# Side-chain swaps in a minibinder against a CYTH domain-containing protein

The target was a CYTH domain-containing protein from Candidatus Staskawiczbacteria.

Target sequence: MAIEIEFRGPLTKNEFQKLLNFFKKEAKFVKRMKRKTFVFENKDKTLDLKVRTTDGIPEIVLKKGFAGAWRREEIILPLKTDFTKEAIRLFSLLGHNKGIIAIRDNYIFNYKNIEFALVKCPGGYCFYEAELINNKKTKNPEKHIKDVLKLLNLKAWSEKEVYEFMMYCKKNIDEHFEYKNK

Starting binder sequence: MEKKKLTKEEFAEVFSLFIMFLLQYFEDNSGSSGSSGSSKSSKEALKALAILWEMFMKQYKKQ

This is the structural model for those sequences.
């Protein structure tokens, strides 16, 4: 069982570029990855239901906890074949046939035992995600992340602000989908 | 859409999809088939399937 400890915060276009240049020099570049995530509407706001492809490789992602929370359990079912349509069909048959499609272009770096994703959304919006690489190794993981964010002079959204950003994306950036069951 | 009752065909389709996803973890063939790197991922995958099955059973019982 993997519990994800994740902080997020805003980046202007200039801040994005400055941080990207800094990490290219001072951090370990991991990869650039493009993600397309079907995020299903769910009346149970304590469980996120997702079908996510990263560079065309699909997985089912279940996140327990409120959207925007810093600590959430993430449970992943990797799919060996491109079963994206089958995964979406399963959710539709389970009563989840609509939601948003989130397109994100990620630059991934490892810096001070934190995985940073510098993220571009459609429309030129940018933000970062910071997740501890190994919780078991770090005695006070939340403090460690916050200390590094302070060192980098990065604003960290509160859980409420993360949720508000997600709602902003849903309203103004992300495409919507609805599949009909037959 | 709300309060939709699953037909027998749809129920069978759900079951078929579960079997299809589950079978990818019983392949003990040589040569990795994309689940490389993490040798412990089977537990997490089975947990995901169990959660999805519980969701299905809740949906089924409401009908």
């Amino acid at each position: 069982m993997a519990i994800e400890i994740e902080f997020r915060g805003p980046l202007t276009k200039n801040e994005f570029q400055k941080l990207l240049n800094f990490f290219k020099k001072e951090a370990k570049f991991v990869k650039r990855m493009k993600r397309k995530t079907f995020v299903f509407e769910n009346k149970d706001k304590t469980l996120d239901l997702k079908v996510r492809t990263t560079d065309g490789i699909p997985e089912i992602v279940l996140k327990k906890g409120f959207a925007g929370a810093w600590r959430r359990e993430e449970i992943i079912l990797p799919l060996k074949t491109d079963f994206t349509k089958e995964a979406i069909r399963l959710f539709s048959l389970l009563g989840h046939n609509k939601g948003i499609i989130a397109i994100r272009d990620n630059y991934i770096f490892n810096y001070k035992n934190i995985e940073f994703a510098l993220v571009k959304c459609p429309g030129g919006y940018c933000f970062y995600e910071a997740e501890l690489i190994n919780n078991k190794k770090t005695k006070n993981p939340e403090k460690h992340i916050k200390d590094v964010l302070k060192l980098l002079n990065l604003k960290a959204w509160s859980e409420k602000e993360v949720y508000e950003f997600m709602m902003y994306c849903k309203k103004n950036i992300d495409e919507h989908f609805e599949y009909k069951n037959k | 859409m709300e309060k939709k009752k699953l037909t027998k065909e749809e129920f069978a389709e759900v079951f078929s999809l579960f079997i299809m996803f589950l079978l990818q973890y019983f392949e003990d063939n040589s040569g990795s088939s994309g689940s490389s790197g993490s040798s412990k991922s089977s537990k997490e995958a089975l947990k995901a399937l169990a959660i999805l099955w519980e969701m299905f059973m809740k949906q089924y019982k409401k009908q």

All structures and binding effects here were computed and would need experimental confirmation.

## V14->F/Q24->E/I51->W

V14->F/Q24->E/I51->W caused a large decline in predicted binding relative to the template (the best design so far, initially the starting binder). Binder F14 extended valine's contact with target L93 to L90 and L94, and W51 reached beyond target L62 to L49 and I75. Binder E24 traded a hydrogen bond to the target's P78 backbone for bonds to T81. Binder F18 and E44 lost contacts, suggesting that the added bulk disturbed the fit.

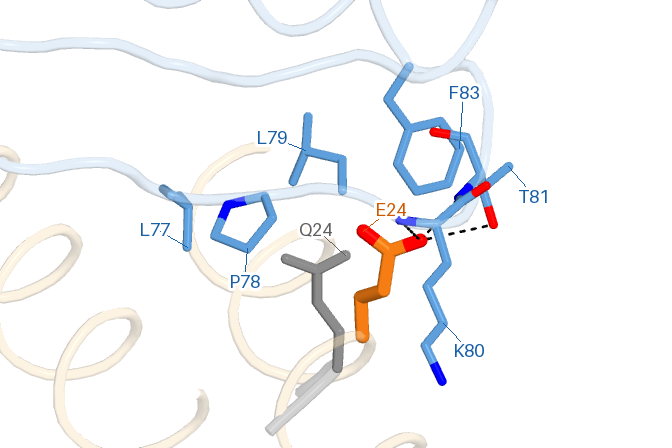
Q24->E near target P78, K80 and T81, with the old side chain gray, the new one orange and target residues blue. Each close-up shows one of several predicted models, with close polar atoms joined by dashes; the discussion ignores those that don't recur across predictions.

## F21->K/K47->Q/L49->I

Modelling placed F21->K/K47->Q/L49->I far below the template, with no reliable binding arrangement. Binder F21 had sat among target I60, L77, L79, F83, E86, A87 and L90, a mostly nonpolar site probably ill-suited to lysine. The design also removed binder K47's salt bridge to target E73 and altered binder L49, which had touched target L77.

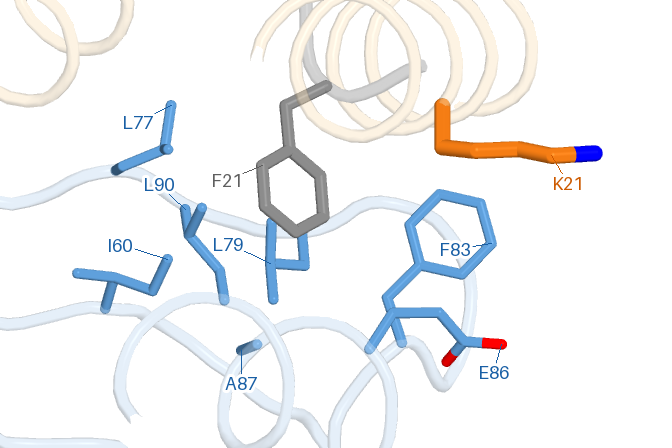
F21->K laid onto the template's pose, among target I60, L77, F83 and L90.

## Q24->D/E27->P/L52->Y

The Q24->D/E27->P/L52->Y design was predicted to be a much worse binder than the template. Binder D24 bonded to target T81 instead of P78, and P27 forfeited the salt bridge to target K80 while putting proline in a helix. Binder Y52 exchanged target F91 for L77 and hydrogen-bonded to the L62 backbone. The binder shifted, and its F21 lost target L90.

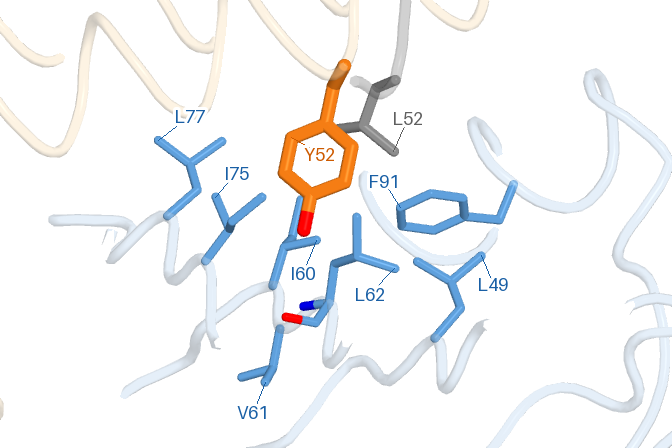
L52->Y with target I60, L62, L77 and F91.

## L17->Y/Y25->F/K47->Q

With L17->Y/Y25->F/K47->Q, predicted binding was essentially unchanged, and the template was retained. Binder Y17 kept leucine's contacts with target E86, R89 and L90. Binder F25 lost tyrosine's packing on target L77 and hydrogen bond to the P78 backbone, while Q47 replaced the salt bridge to target E73 with a hydrogen bond. Neither original interaction seemed essential.

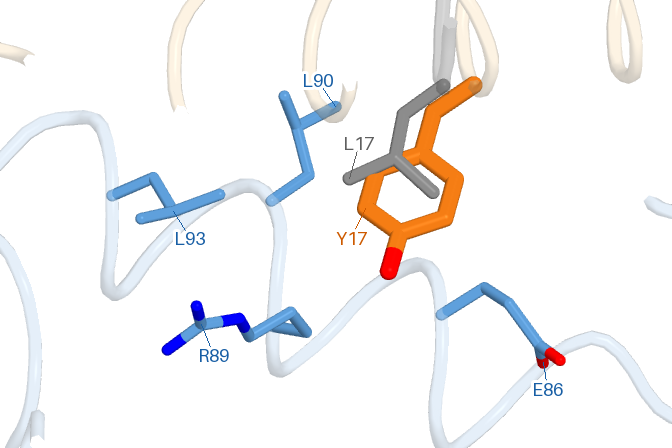
L17->Y beside target E86, R89 and L90.

## A45->L/K47->R/Q59->R

Predicted binding put A45->L/K47->R/Q59->R about level with the template, which stayed in place. Binder L45 packed against target L77, which alanine had only grazed, but binder L49 lost that contact. Binder R47 preserved the salt bridge to target E73. Binder R59 kept target L94, adding G95 and a hydrogen bond to the L93 backbone, without net benefit.

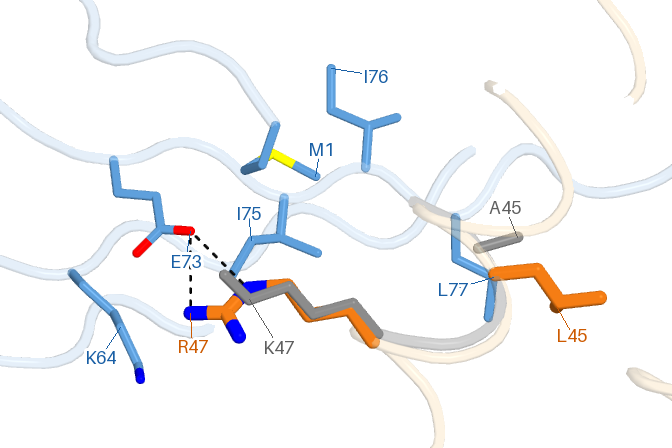
K47->R and A45->L near target K64, E73, I75 and L77.

## L17->I/F21->L/Q24->G

The L17->I/F21->L/Q24->G design was a worse predicted binder than the template. Binder I17 retained leucine's partners, but L21 only brushed the hydrophobic site that phenylalanine had filled. Binder G24 lost the hydrogen bonds to the target's P78 and K80 backbone. An underfilled site was a plausible cause, though no swap was tested alone.

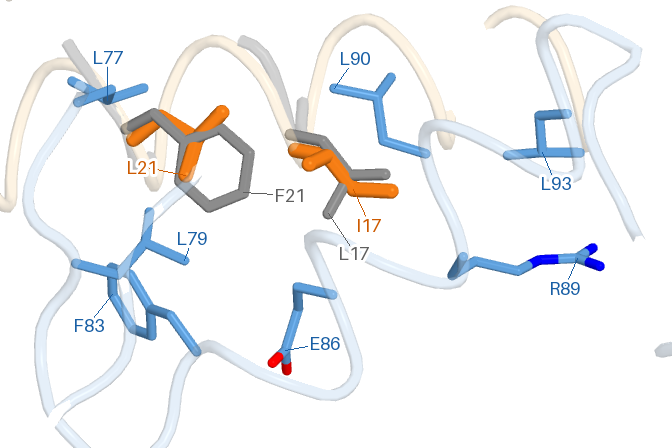
F21->L and L17->I facing target L77, F83, E86 and L90.

## E2->D/Q59->V/K62->N

E2->D/Q59->V/K62->N improved predicted binding, and this design became the template. Binder positions 2 and 62 had no stable target contact before or after. Binder V59, like glutamine, rested on target L94. A nonpolar side chain may have suited that leucine better, but the contacts did not explain the gain.

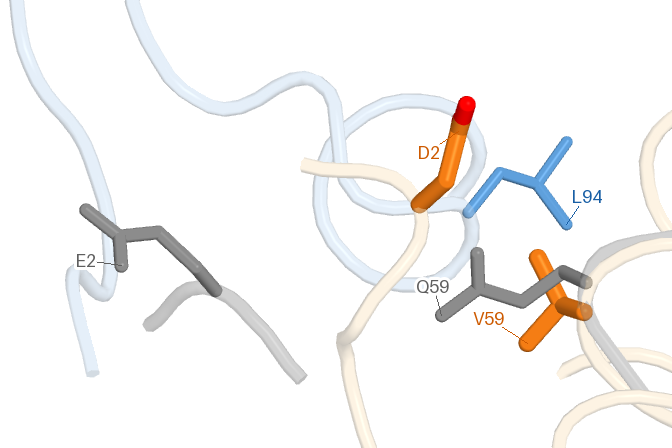
Q59->V and E2->D, with target L94.

## E13->R/M20->H/Q24->F

Modelling ranked E13->R/M20->H/Q24->F far below the template and left its placement uncertain. Binder E13 had formed a salt bridge with target R89, which arginine would probably repel. Binder H20 put a polar ring where methionine had met target F83 and E86, and F24 lacked glutamine's hydrogen-bonding amide.

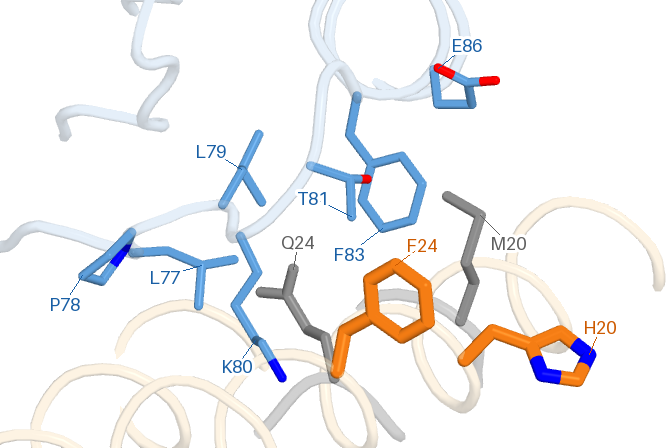
Q24->F and M20->H laid onto the template's pose, near target P78, K80, F83 and E86.

## L6->Y/V14->R/E44->Y

The L6->Y/V14->R/E44->Y design was expected to bind far worse than the template and had no dependable pose. Binder L6 and V14 had both packed against target L93, so the swaps brought bulk and charge to a nonpolar contact. Binder Y44 replaced a glutamate that had lain against target I75 and I76 and bonded to the I76 backbone.

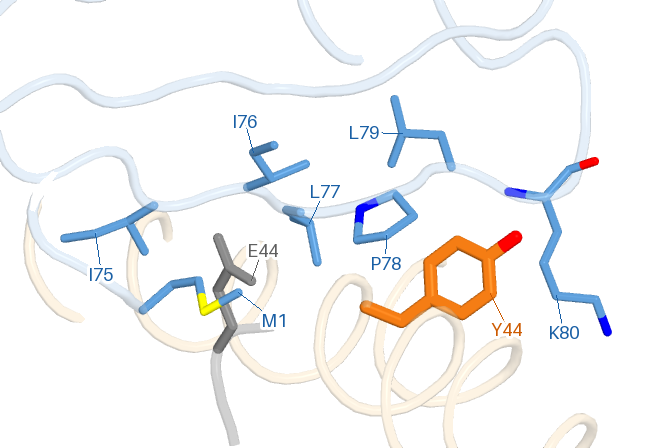
E44->Y laid onto the template's pose, beside target I75, I76 and L77.

## K40->E/L49->Y/I51->R

After K40->E/L49->Y/I51->R, predicted binding fell below the template's. Binder position 40 remained out of steady contact, and Y49 kept target L77. Binder R51 left target L62 for I75 and a salt bridge with E73, close to the like-charged K64. The binder moved, and its F21 lost target L90. The new ion pair apparently failed to offset the disturbed packing.

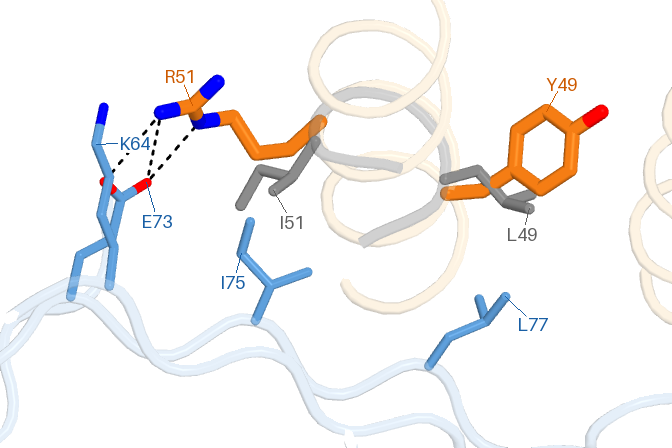
I51->R and L49->Y near target K64, E73, I75 and L77, with the old binder laid onto the new pose.

## E10->L/V14->W/K47->V

Predicted binding put E10->L/V14->W/K47->V far below the template, and no convincing complex emerged. Binder E10 and V14 had rested on target L93, and V47 could not reproduce lysine's salt bridge to target E73. Phenylalanine, arginine and tryptophan at binder position 14 had all accompanied large declines, suggesting limited room there.

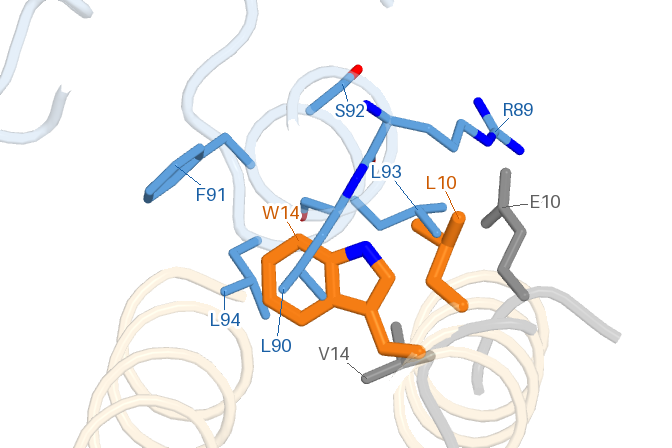
V14->W and E10->L laid onto the template's pose, near target L90, L93 and L94.

## E10->M/Q24->E/K47->N

The E10->M/Q24->E/K47->N design was a far worse predicted binder than the template and could not be placed reliably. Binder M10 removed a charge beside target L93, and N47 was shorter than the lysine that had reached target E73. Binder E24 lacked the amide donor for backbone carbonyls around target P78, a possible liability shared with the earlier acidic swaps there.

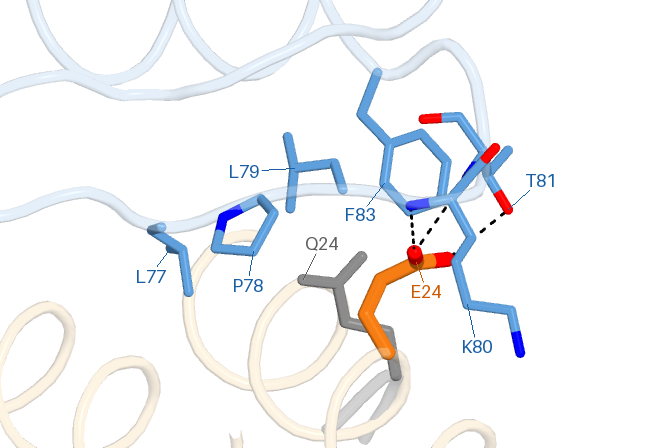
Q24->E with target P78, L79, K80 and T81.

## M1->Q/K4->R/Q24->G

M1->Q/K4->R/Q24->G left predicted binding about the same, so the template was kept. Binder Q1 gave up methionine's contact with target E41 and only skimmed K43, G95 and H96. Binder R4 grazed target N181, where lysine had made no lasting contact. Binder G24 again lost glutamine's hydrogen bonds, which were therefore either dispensable or compensated for.

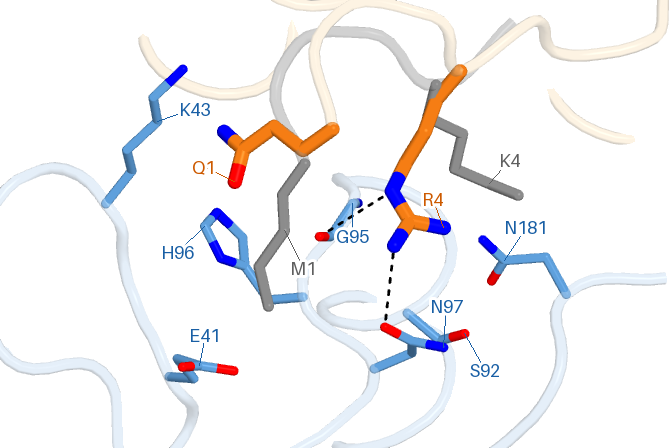
M1->Q and K4->R near target E41, K43, H96 and N181.

## L17->N/F21->Q/E44->R

Modelling placed L17->N/F21->Q/E44->R far below the template, without a credible pose. Binder L17 and F21 had both covered target L90, with F21 also reaching L79, F83 and A87. Polar amides probably suited this surface poorly. Binder R44 also reversed the charge beside target I75 and I76.

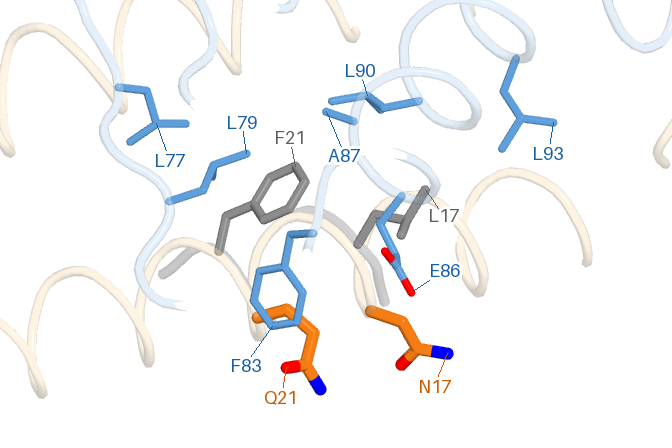
F21->Q and L17->N laid onto the template's pose, facing target L79, F83, A87 and L90.

## M1->Q/K4->R/E44->N

The M1->Q/K4->R/E44->N design was a better predicted binder and became the template. Binder Q1 left target E41 to pack on G95 and hydrogen-bond to H96, while the newly engaged R4 bonded to the target's L93 backbone. Binder N44 kept target I75 and moved its backbone partner from I76 to E74. Elsewhere, binder L52 traded target I60 and L62 for L90. The same N-terminal swaps had been neutral alongside Q24->G, so the gain could have reflected N44, the retained Q24, or both.

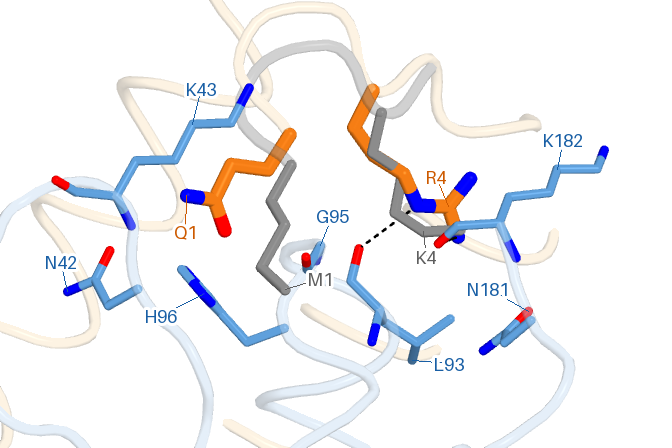
M1->Q and K4->R with target L93, G95 and H96.

## K3->T/M20->E/Y25->I

K3->T/M20->E/Y25->I improved predicted binding, and the swaps were carried forward. Binder position 3 still made no steady contact, and E20 kept target F83 but lost E86. Binder I25 packed on target L77, which tyrosine no longer held in the template, plausibly extending the hydrophobic interface. The binder's N-terminus also rearranged, with Q1 bonding to the target's K43 backbone and D2 pairing backbone to backbone with target G95.

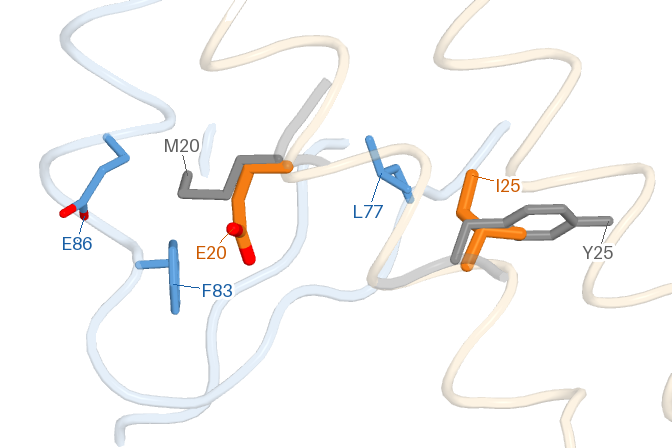
M20->E and Y25->I beside target L77, F83 and E86.

## The final design

The best design combined E2->D/Q59->V/K62->N, M1->Q/K4->R/E44->N and K3->T/M20->E/Y25->I. It was predicted to bind far better than the starting binder, with a confidently modelled interface.

Final binder sequence: QDTRKLTKEEFAEVFSLFIEFLLQIFEDNSGSSGSSGSSKSSKNALKALAILWEMFMKVYKNQ

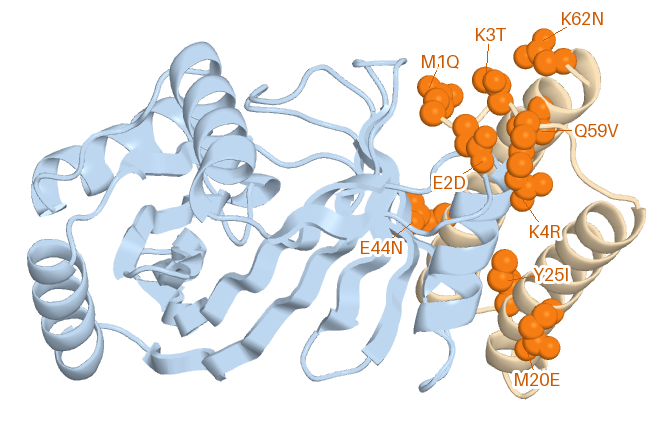
The final complex, with the target pale blue, the binder pale orange and side chains that differ from the start as orange spheres.

## What the predictions favored

The predictions favored nonpolar side chains fitted to the target's hydrophobic surface, although grouped swaps made each positional preference an inference. In the binder's first helix, aromatic F21 filled the site around target I60, L77, L79, A87 and L90, flanked by L17 and I25. Compact V14 and L6 met target L93. In the second helix, binder I51, L52, M55, F56 and V59 together covered target L49, I60, L62, F91 and L94.

Polar residues suited the rim. Binder E13, E27 and K47 paired with target R89, K80 and E73, respectively, though position 47 also tolerated glutamine or arginine. The amides Q24 and N44 and the N-terminal loop bonded to the target's backbone.

The predictions disfavored designs with smaller or polar residues at binder position 21, large ones at 14, 44, 51 or 52, acids at 24, arginine at 13 or proline at 27. Added contacts did not help when established packing was lost.